# Side-chain replacements in an antibody Fv directed at a RelE/ParE family toxin

The target was a type II toxin-antitoxin system RelE/ParE family toxin from Chitinophagaceae, or possibly one domain of it.

Target sequence: MIYNVVFSDRSRKELEESWAWYEERQYGLGDRFSEAVINVIEQIETDPDKGLSRNTRFREAIVKTFPFLVIYRVDKQDKVIFIHSIFHSNRNPRGKYKV

Starting Fv, with VH and VL each numbered sequentially: VH: QVQLKESGPGLVAPSQSLSITCTVSGLSLTDSIFNWVRQPPGKGLEWLGMIDEENFKNYNSTLKSRLSISKDNSKSQIFLKMNSLQTIDDARYYCVRQKDDDEPYDYWGQGTLVTVSA VL: QAVVTQESALTTSPGETVTLTCRSSTGAVTDRNNANWVQEKPDHLFTGLIGATSNRAPGVPARFSGSLIGDKAALTITGAQTEDEAIYFCALLYNDQIVFGGGTKLTVL

Modelled complex:
């Protein structure tokens, strides 16, 4: 409850692009996608350590219904949850942690 | 060519603090993750923690209450501070570079020996 | 906490293929454990060989390769050379923590 959520430039762009892609397929689907992402982020705020850890910095949490991961890190000292990427599961995983 | 060089106090009294400086040449601190690793005499390696390009830090969970890692990009220096030293903290302390999360721990300093003794 | 186990010592001969293994107390080693291999030569000369199971560091000879074999991470030296005599450590990732094995002393006779 005490963490500030901050989006990287990358994750902000990815969220906007993916919203637009879904909205082009079906009116309102972009909003449902964004809602699913927000729900995962709220779960992360409740339990920041629950996401699967893949290295010494980043964790990942599954977006329900949509083939995406939220890639994030937790700065416990500054009380920040930094959303690094909203990553499409079909993309090359070596791109998960790039800036 | 990349070099990492640790400089520390050598001998530390029990219950005192340790400060070690890693001086880096041949790359910018904004290009890499840096780790601290120690090796107690006659034993294996123990990871202490890391600092990344953007000052994100993570520590060995068993030691984190005693550890602090920081850096000064303009001086190309990375710092390790450890509080409340005991003889179990006797070790050679290493600064270690990692280009990115999926890359090897490729460059190591020579290490600096720290002995905790009265 | 997890324990990472390596052979304490292995002996090989020049030209032979030798495989060092790295076992996890928590189960099978997978790519999620991000296995790393590090070489230590006298005096305290450490060099990183492999990251992310199989990613060879630049400048590391091609005879060094990393893989998963069965439920373990493995470092294979194909055509061992006398200069490969060293101590080899593996490191495994558990959650956001790095745990090193005890090291394998490789003798090349």
């Amino acid at each position: 409850m005490i963490y500030n959520v901050v989006f990287s430039d990358r994750s902000r762009k990815e969220l906007e692009e993916s919203w637009a892609w879904y909205e082009e397929r079906q009116y309102g689907l972009g909003d449902r996608f964004s809602e699913a992402v927000i729900n995962v982020i709220e779960q992360i705020e409740t339990d920041p350590d629950k996401g699967l850890s893949r290295n010494t910095r980043f964790r990942e949490a599954i977006v329900k219904t949509f083939p995406f991961l939220v890639i994030y890190r937790v700065d416990k000292q500054d009380k920040v949850i930094f959303i690094h990427s909203i990553f499409h599961s079909n993309r090359n995983p070596r791109g998960k942690y790039k800036v | 060519q990349v070099q990492l060089k640790e400089s520390g106090p050598g001998l530390v009294a029990p219950s005192q603090s340790l400060s070690i400086t890693c001086t880096v040449s041949g790359l910018s601190l904004t290009d890499s993750i840096f780790n601290w690793v120690r090796q107690p005499p006659g034993k294996g390696l123990e990871w202490l923690g890391m600092i990344d390009e953007e000052n994100f830090k993570n520590y060995n969970s068993t030691l984190k209450s005693r550890l602090s890692i920081s850096k000064d990009n303009s001086k190309s220096q990375i710092f390790l501070k450890m509080n409340s030293l005991q003889t179990i903290d006797d070790a050679r302390y290493y600064c270690v570079r990692q280009k990115d999360d999926d890359e090897p721990y490729d460059y190591w300093g020579q290490g600096t020996l720290v002995t905790v003794s009265a | 906490q997890a324990v990472v186990t390596q052979e304490s010592a292995l002996t090989t001969s020049p030209g032979e293929t030798v495989t060092l293994t790295c076992r996890s107390s928590t189960g099978a080693v997978t790519d999620r454990n991000n296995a790393n291999w590090v070489q230590e030569k006298p005096d305290h000369l450490f060099t990183g060989l492999i990251g992310a199971t199989s990613n060879r560091a630049p400048g590391v000879p091609a005879r060094f390769s990393g893989s998963l074999i069965g439920d373990k991470a493995a470092l294979t030296i194909t055509g061992a050379q006398t200069e490969d005599e060293a101590i080899y450590f593996c490191a495994l990732l558990y959650n956001d923590q790095i745990v090193f094995g005890g090291g394998t002393k490789l003798t090349v006779l």

All structures and outcomes below were computed predictions, and none was measured at the bench.

1. The replacement VH E54D, in CDR-H2, left predicted binding essentially unchanged. The glutamate had formed a salt bridge with target R73, whereas the aspartate, shorter by a methylene group, only grazed that arginine. This ion pair therefore seemed to contribute little. The starting Fv remained the working design, the best so far and the basis for the next mutant.

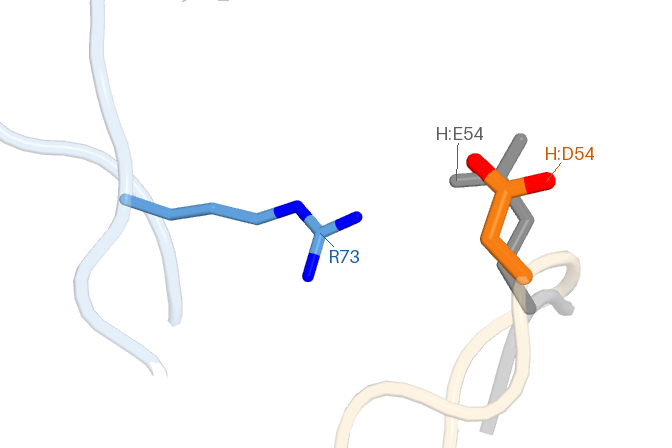
VH E54D beside target R73, with the old side chain in gray, the new one in orange and target residues in blue. In every panel, a dashed line is a polar contact in that particular model; the discussion ignores those that don't recur across predictions.

2. With VH F56V, also in CDR-H2, the modelled interface neither improved nor deteriorated. The phenyl ring had rested against target R57 and R73, while valine lay against target D75. VH D52 and E53 took over from VH E54 in pairing with R73, and VL R32 and L93 lost contact with target L52 and R54, respectively. The new ion pairs may have offset the missing ring. Valine was not adopted.

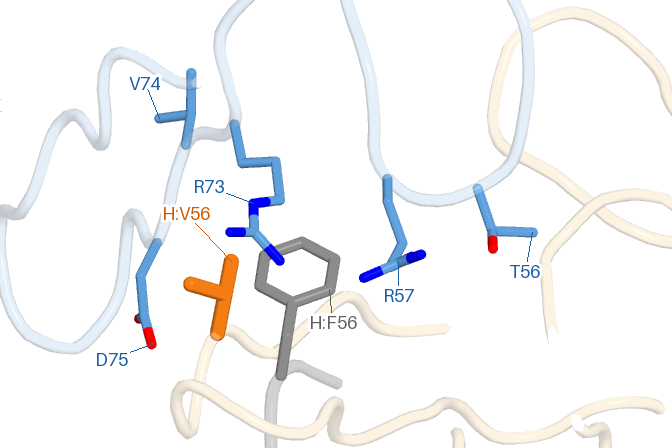
VH F56V with target T56, R57, R73, V74 and D75.

3. VH F56E was predicted to impair binding severely. The ring's contacts with target R57 and R73 were given up, and the mutant could not be placed reliably on the target. Glutamate might seem a natural partner for arginines, but CDR-H2 already carried a run of acidic residues, and target D75 lay nearby. The position probably needed nonpolar surface more than additional charge. F56 stayed.

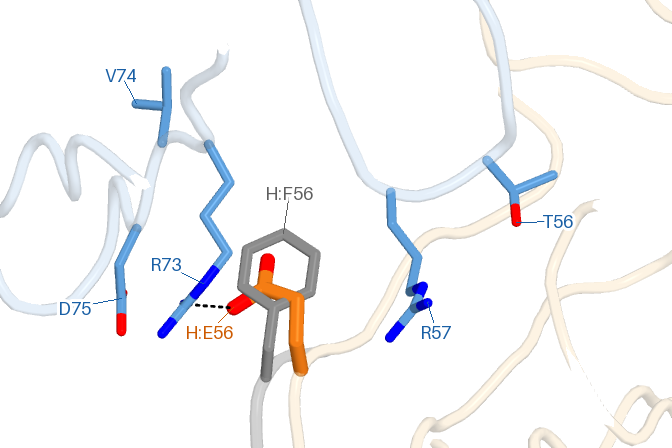
VH F56E with target R57, R73, D75 and their neighbours.

4. VH D100L, in CDR-H3, made predicted binding much stronger. The aspartate had been one of several acidic residues paired with target R57. Leucine instead lay against target Y97 and K98, whose aromatic ring and aliphatic stem suit a hydrophobic partner. VH D101 also gained contact with target F58, and VL N95 added a hydrogen bond to target S53. A redundant charge had apparently been traded for useful nonpolar contact, and this mutant became the working design.

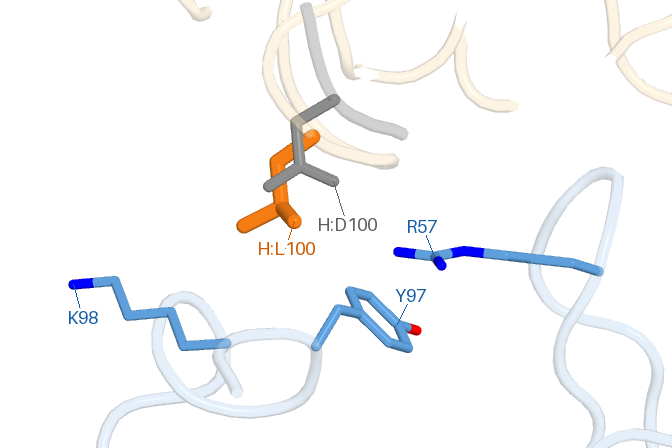
VH D100L with target R57, Y97 and K98.

5. The CDR-L3 mutant VL L93W underperformed in silico by a wide margin. Leucine had sat against R54 and N55 in a target loop. No dependable binding arrangement emerged for the tryptophan mutant, so its contacts could not explain the result. The larger indole may have been hard to accommodate in this particular sequence background. The working design kept leucine.

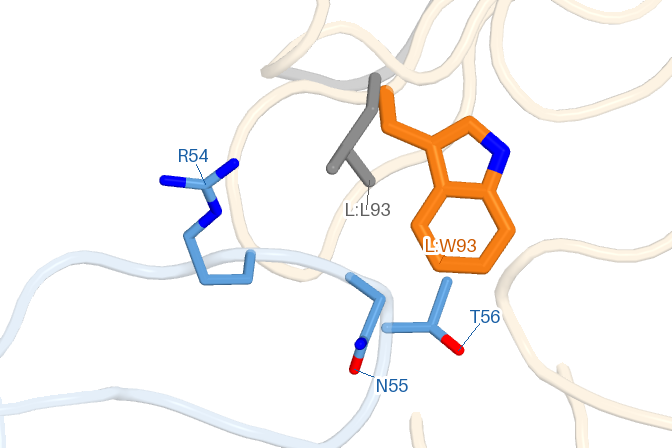
VL L93W, laid onto the earlier design's pose, with target R54, N55 and T56.

6. The modelled interface deteriorated with VH F56M + VL N95G. Methionine left target R57 and spread across target R73, V74, D75, V80 and F82. In CDR-L3, glycine preserved the backbone hydrogen bond to target S53 but lacked the amide that had bonded to S53 and R59. Ion pairs shifted around R73, while VH W47 lost contact with target T56 and VH L100 with target Y97. A wider reach at one position thus did not ensure a better interface. Neither replacement could be blamed alone, and both were dropped.

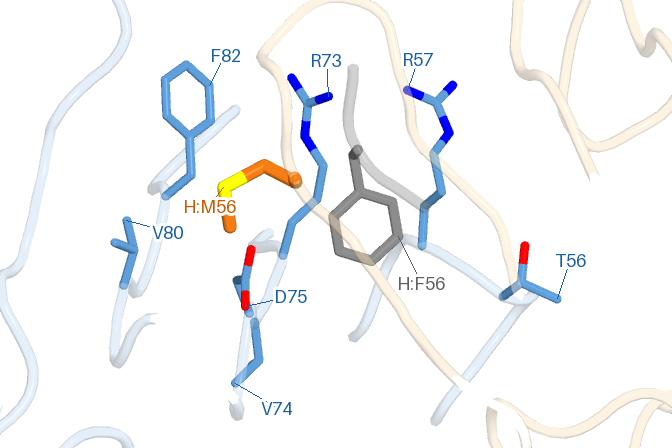
VH F56M with target R57, R73, V74, D75, V80 and F82.

7. Predicted binding was weaker for VH D102Y, in CDR-H3. The aspartate had formed a salt bridge with R94, in a helical stretch of the target. Tyrosine still lay against that arginine but could not balance its charge, and neighbouring VH D101 lost contact with target F58. A ring seemed a poor substitute for a small acidic group here, and D102 was retained.

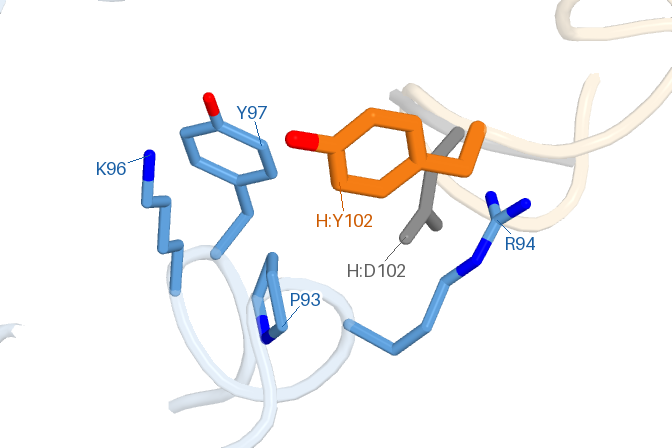
VH D102Y with target P93, R94, K96 and Y97.

8. VH I33M + VL N95K performed about as well in silico as the working design. In CDR-H1, methionine touched target R57 just as isoleucine had. Lysine in CDR-L3 stayed against target S53 but made none of the asparagine's hydrogen bonds to S53 or R59. Those bonds appeared dispensable, unless methionine had compensated for them. The pair was not carried forward.

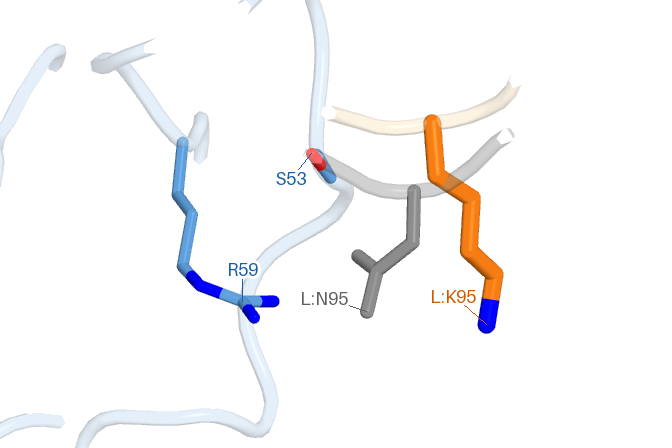
VL N95K with target S53 and R59.

9. VH D101Y caused a large deterioration in the modelled interface. This CDR-H3 aspartate had nestled among target N55, R57, F58 and Y97 and formed a salt bridge with R57. The tyrosine mutant yielded no trustworthy placement on the target. Removing the charge and adding bulk at a closely surrounded position could both have contributed. The working design was unchanged.

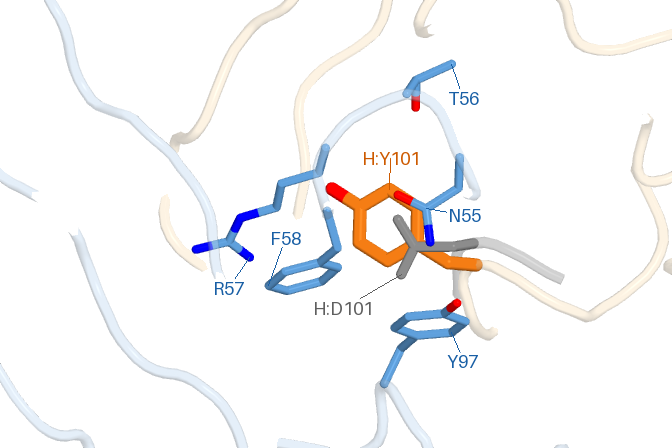
VH D101Y with target N55, T56, R57, F58 and Y97.

10. VH F56W was predicted to impair binding. Tryptophan preserved the contacts with target R57 and R73 and extended to target V74 and D75, while VH D52 gained a salt bridge with R73. Farther away, however, VH L100 lost contact with target K98, VH D101 with target F58, and VL N95 lost a hydrogen bond to target S53. The larger ring may have nudged the Fv out of its better fit. Phenylalanine was kept.

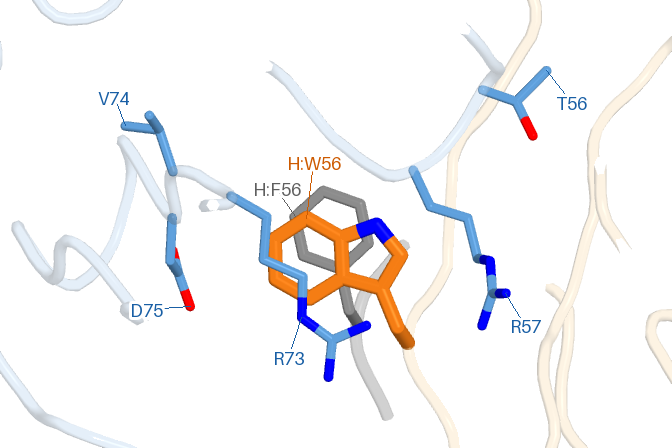
VH F56W with target T56, R57, R73, V74 and D75.

11. The CDR-L3 mutant VL Q97T outperformed the working design in silico. Neither glutamine nor threonine touched the target consistently, so the effect was presumably indirect, perhaps through the shape of the loop. VH M50 settled against target R57, VH D102 reached target Y97, and VL N34 bonded to the backbone of target R54. VH D101 lay less closely against R57 but kept its salt bridge, and VL N95 lost a hydrogen bond to target S53. Q97T joined D100L in the working design.

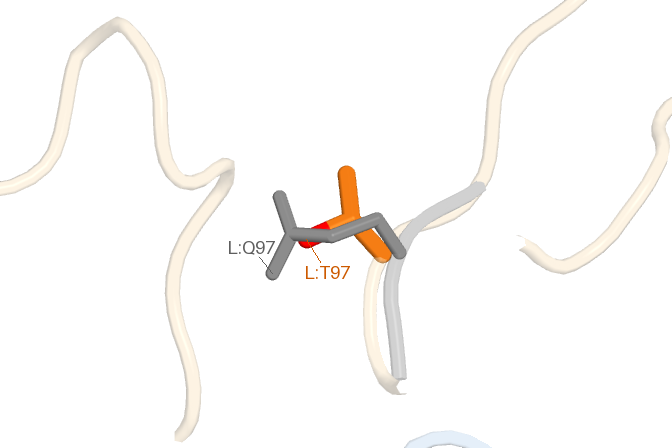
VL Q97T, with no target residue near enough to be drawn.

12. With VH D101P, predicted binding was far weaker. Proline occupied much the same site, touching target N55, R57, F58 and Y97, but could not form the salt bridge with R57. VH I33 and M50 also lost contact with that arginine, and VH D102 no longer paired with target R94. Filling the site was evidently not enough, and proline's rigid backbone may have compounded the loss of charge. Aspartate stayed.

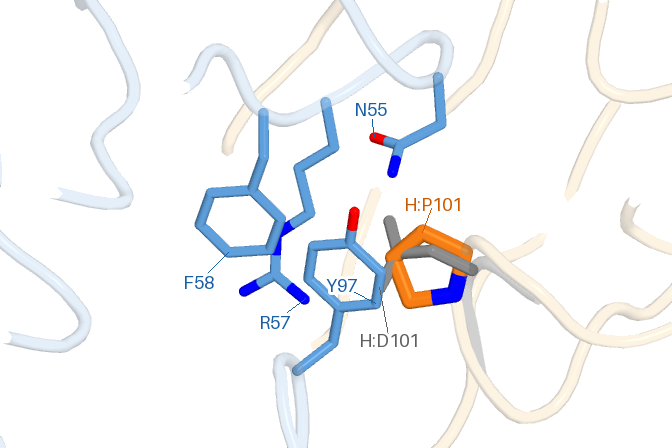
VH D101P with target N55, R57, F58 and Y97.

13. VH E53D + VL L93W was predicted to improve binding. The shortened CDR-H2 side chain gave up its salt bridge and only brushed target R57. Tryptophan kept leucine's contacts with target R54 and N55, extended to T56 and hydrogen-bonded to S53. VL R32 no longer lay close to the like charge of R54, although hydrogen bonds from VL N34 to R54 and from VL N95 to target R59 were lost.

The same tryptophan had fared very poorly in mutant 5, which lacked both VH E53D and VL Q97T. Its effect thus seemed to depend on context, and the gain could not be assigned to either new replacement alone. Both entered the working design.

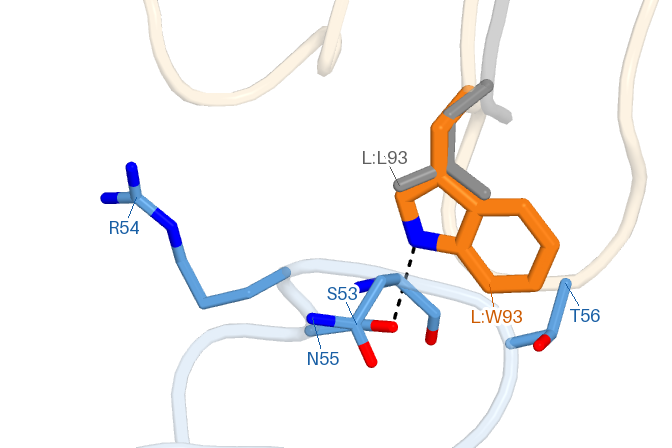
VL L93W with target S53, R54, N55 and T56.

14. The modelled interface deteriorated sharply with VH F56T. Phenylalanine had by now been lying against target R57, R73 and D75, and the threonine mutant found no convincing position on the target. Valine, of similar shape, had been tolerated, albeit in an earlier background. Together with the glutamate result, this suggested that polar groups suited the site poorly. The replacement was discarded.

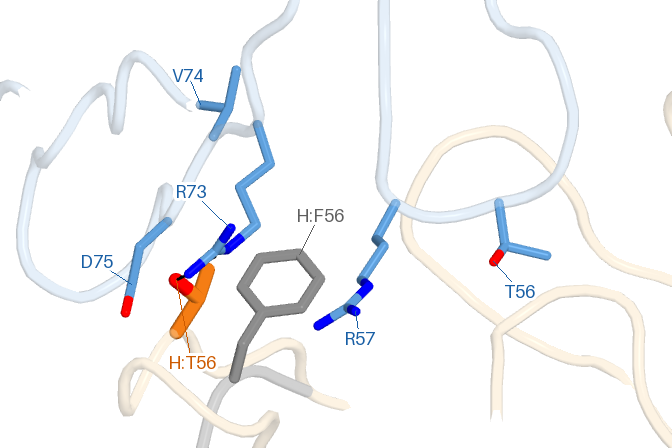
VH F56T with target T56, R57, R73, V74 and D75.

15. VH L100Q + VH D101N greatly underperformed in silico. Glutamine hydrogen-bonded to target R57 in place of leucine's contacts with target Y97 and K98. Asparagine bonded to target T56 and R57, but the salt bridge and the contacts with target F58 and Y97 disappeared. VL R32 again approached the positive charge of target R54. Neutral hydrogen bonds apparently could not replace the combination of nonpolar contact and an ion pair, though the separate costs were unknown. Neither replacement was kept.

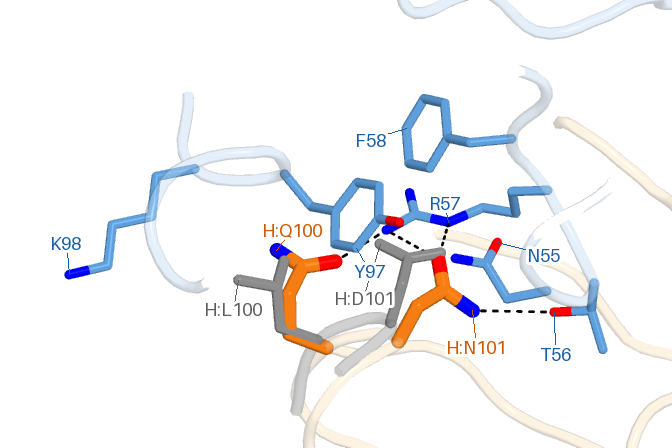
VH L100Q + VH D101N with target N55, T56, R57, F58, Y97 and K98.

16. VL R32N, in CDR-L1, made no appreciable difference to predicted binding. Asparagine touched target L52 as arginine had. VH M50 gained contact with target T56, while VL N95 eased away from target S53. Removing a positive charge might have helped near target R54, but the working design had already lost that close approach, perhaps leaving little to gain. Arginine remained.

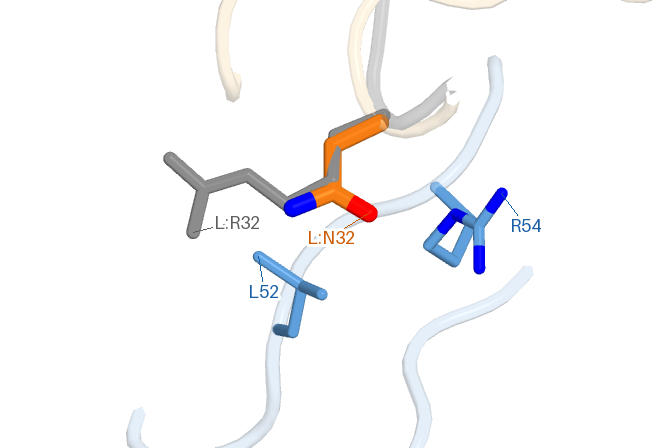
VL R32N with target L52 and R54.

17. The CDR-L2 mutant VL N55Y was on a par with the working design in silico. Both side chains lay against target R94, and no contacts changed elsewhere. Although an aromatic ring can interact favorably with arginine, it brought no evident benefit here and was not adopted.

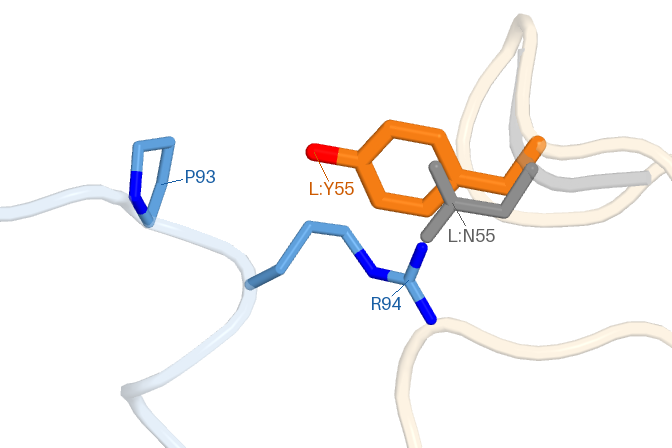
VL N55Y with target P93 and R94.

18. Predicted binding fell steeply with VH D102L. In the working design the aspartate touched target Y97, while VH E103 supplied the salt bridge to target R94. Leucine also touched Y97, so the contacts did not explain the loss. Since tyrosine had also been unfavorable, the aspartate may have helped through its charge near a basic surface or by shaping CDR-H3. It was retained.

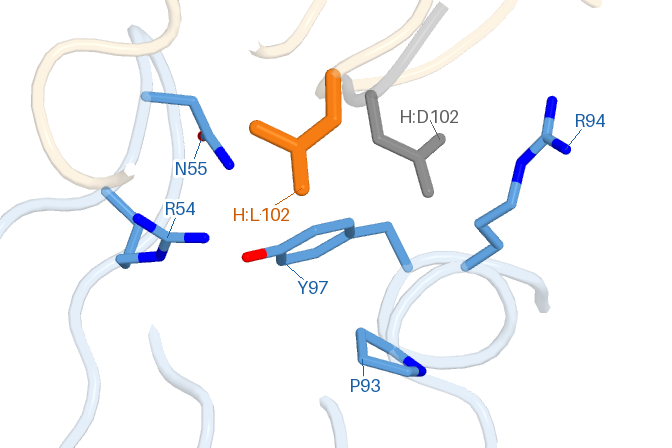
VH D102L with target R54, N55, P93, R94 and Y97.

The best design overall was mutant 13, which carried VH E53D + VH D100L + VL L93W + VL Q97T. Its interface was modelled with confidence, and its predicted binding was much stronger than that of the starting Fv.

Final sequence: VH: QVQLKESGPGLVAPSQSLSITCTVSGLSLTDSIFNWVRQPPGKGLEWLGMIDDENFKNYNSTLKSRLSISKDNSKSQIFLKMNSLQTIDDARYYCVRQKLDDEPYDYWGQGTLVTVSA VL: QAVVTQESALTTSPGETVTLTCRSSTGAVTDRNNANWVQEKPDHLFTGLIGATSNRAPGVPARFSGSLIGDKAALTITGAQTEDEAIYFCALWYNDTIVFGGGTKLTVL

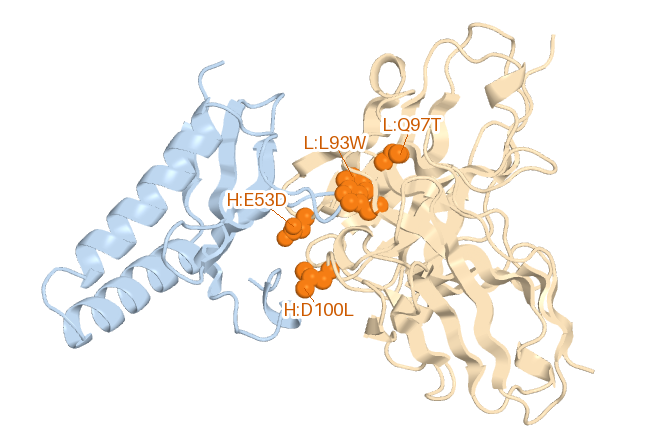
The final complex, with the target in pale blue, the Fv in pale orange and the side chains that differ from the start as orange spheres.

The predictions favored a binder that combined well-placed acidic groups with nonpolar contact on this arginine-rich surface. Target R57 was the centre, paired with VH D52 and D101 and flanked by VH I33, M50 and F56. Aspartate was preferred at VH 101 and 102, beside target Y97, and leucine at VH 100, against target Y97 and K98. VH 56 called for a nonpolar side chain of moderate size near target R73 and D75, with phenylalanine unsurpassed. VH W47 and N58, together with CDR-L3, held the target loop from S53 to T56. Tryptophan at VL 93 was favored only in the company of VH D53 and VL T97, the latter helping without a steady contact of its own.

The changes to avoid, on the same predictions, were removing the aspartate at VH 101 or 102, placing a polar residue or tryptophan at VH 56, and returning VH 100 to aspartate. Replacements at VH 54, VL 32 and VL 55 made little difference. Additional contacts were no guarantee of stronger predicted binding, particularly when they came at the expense of the fit of CDR-H3 against target R57, F58 and Y97.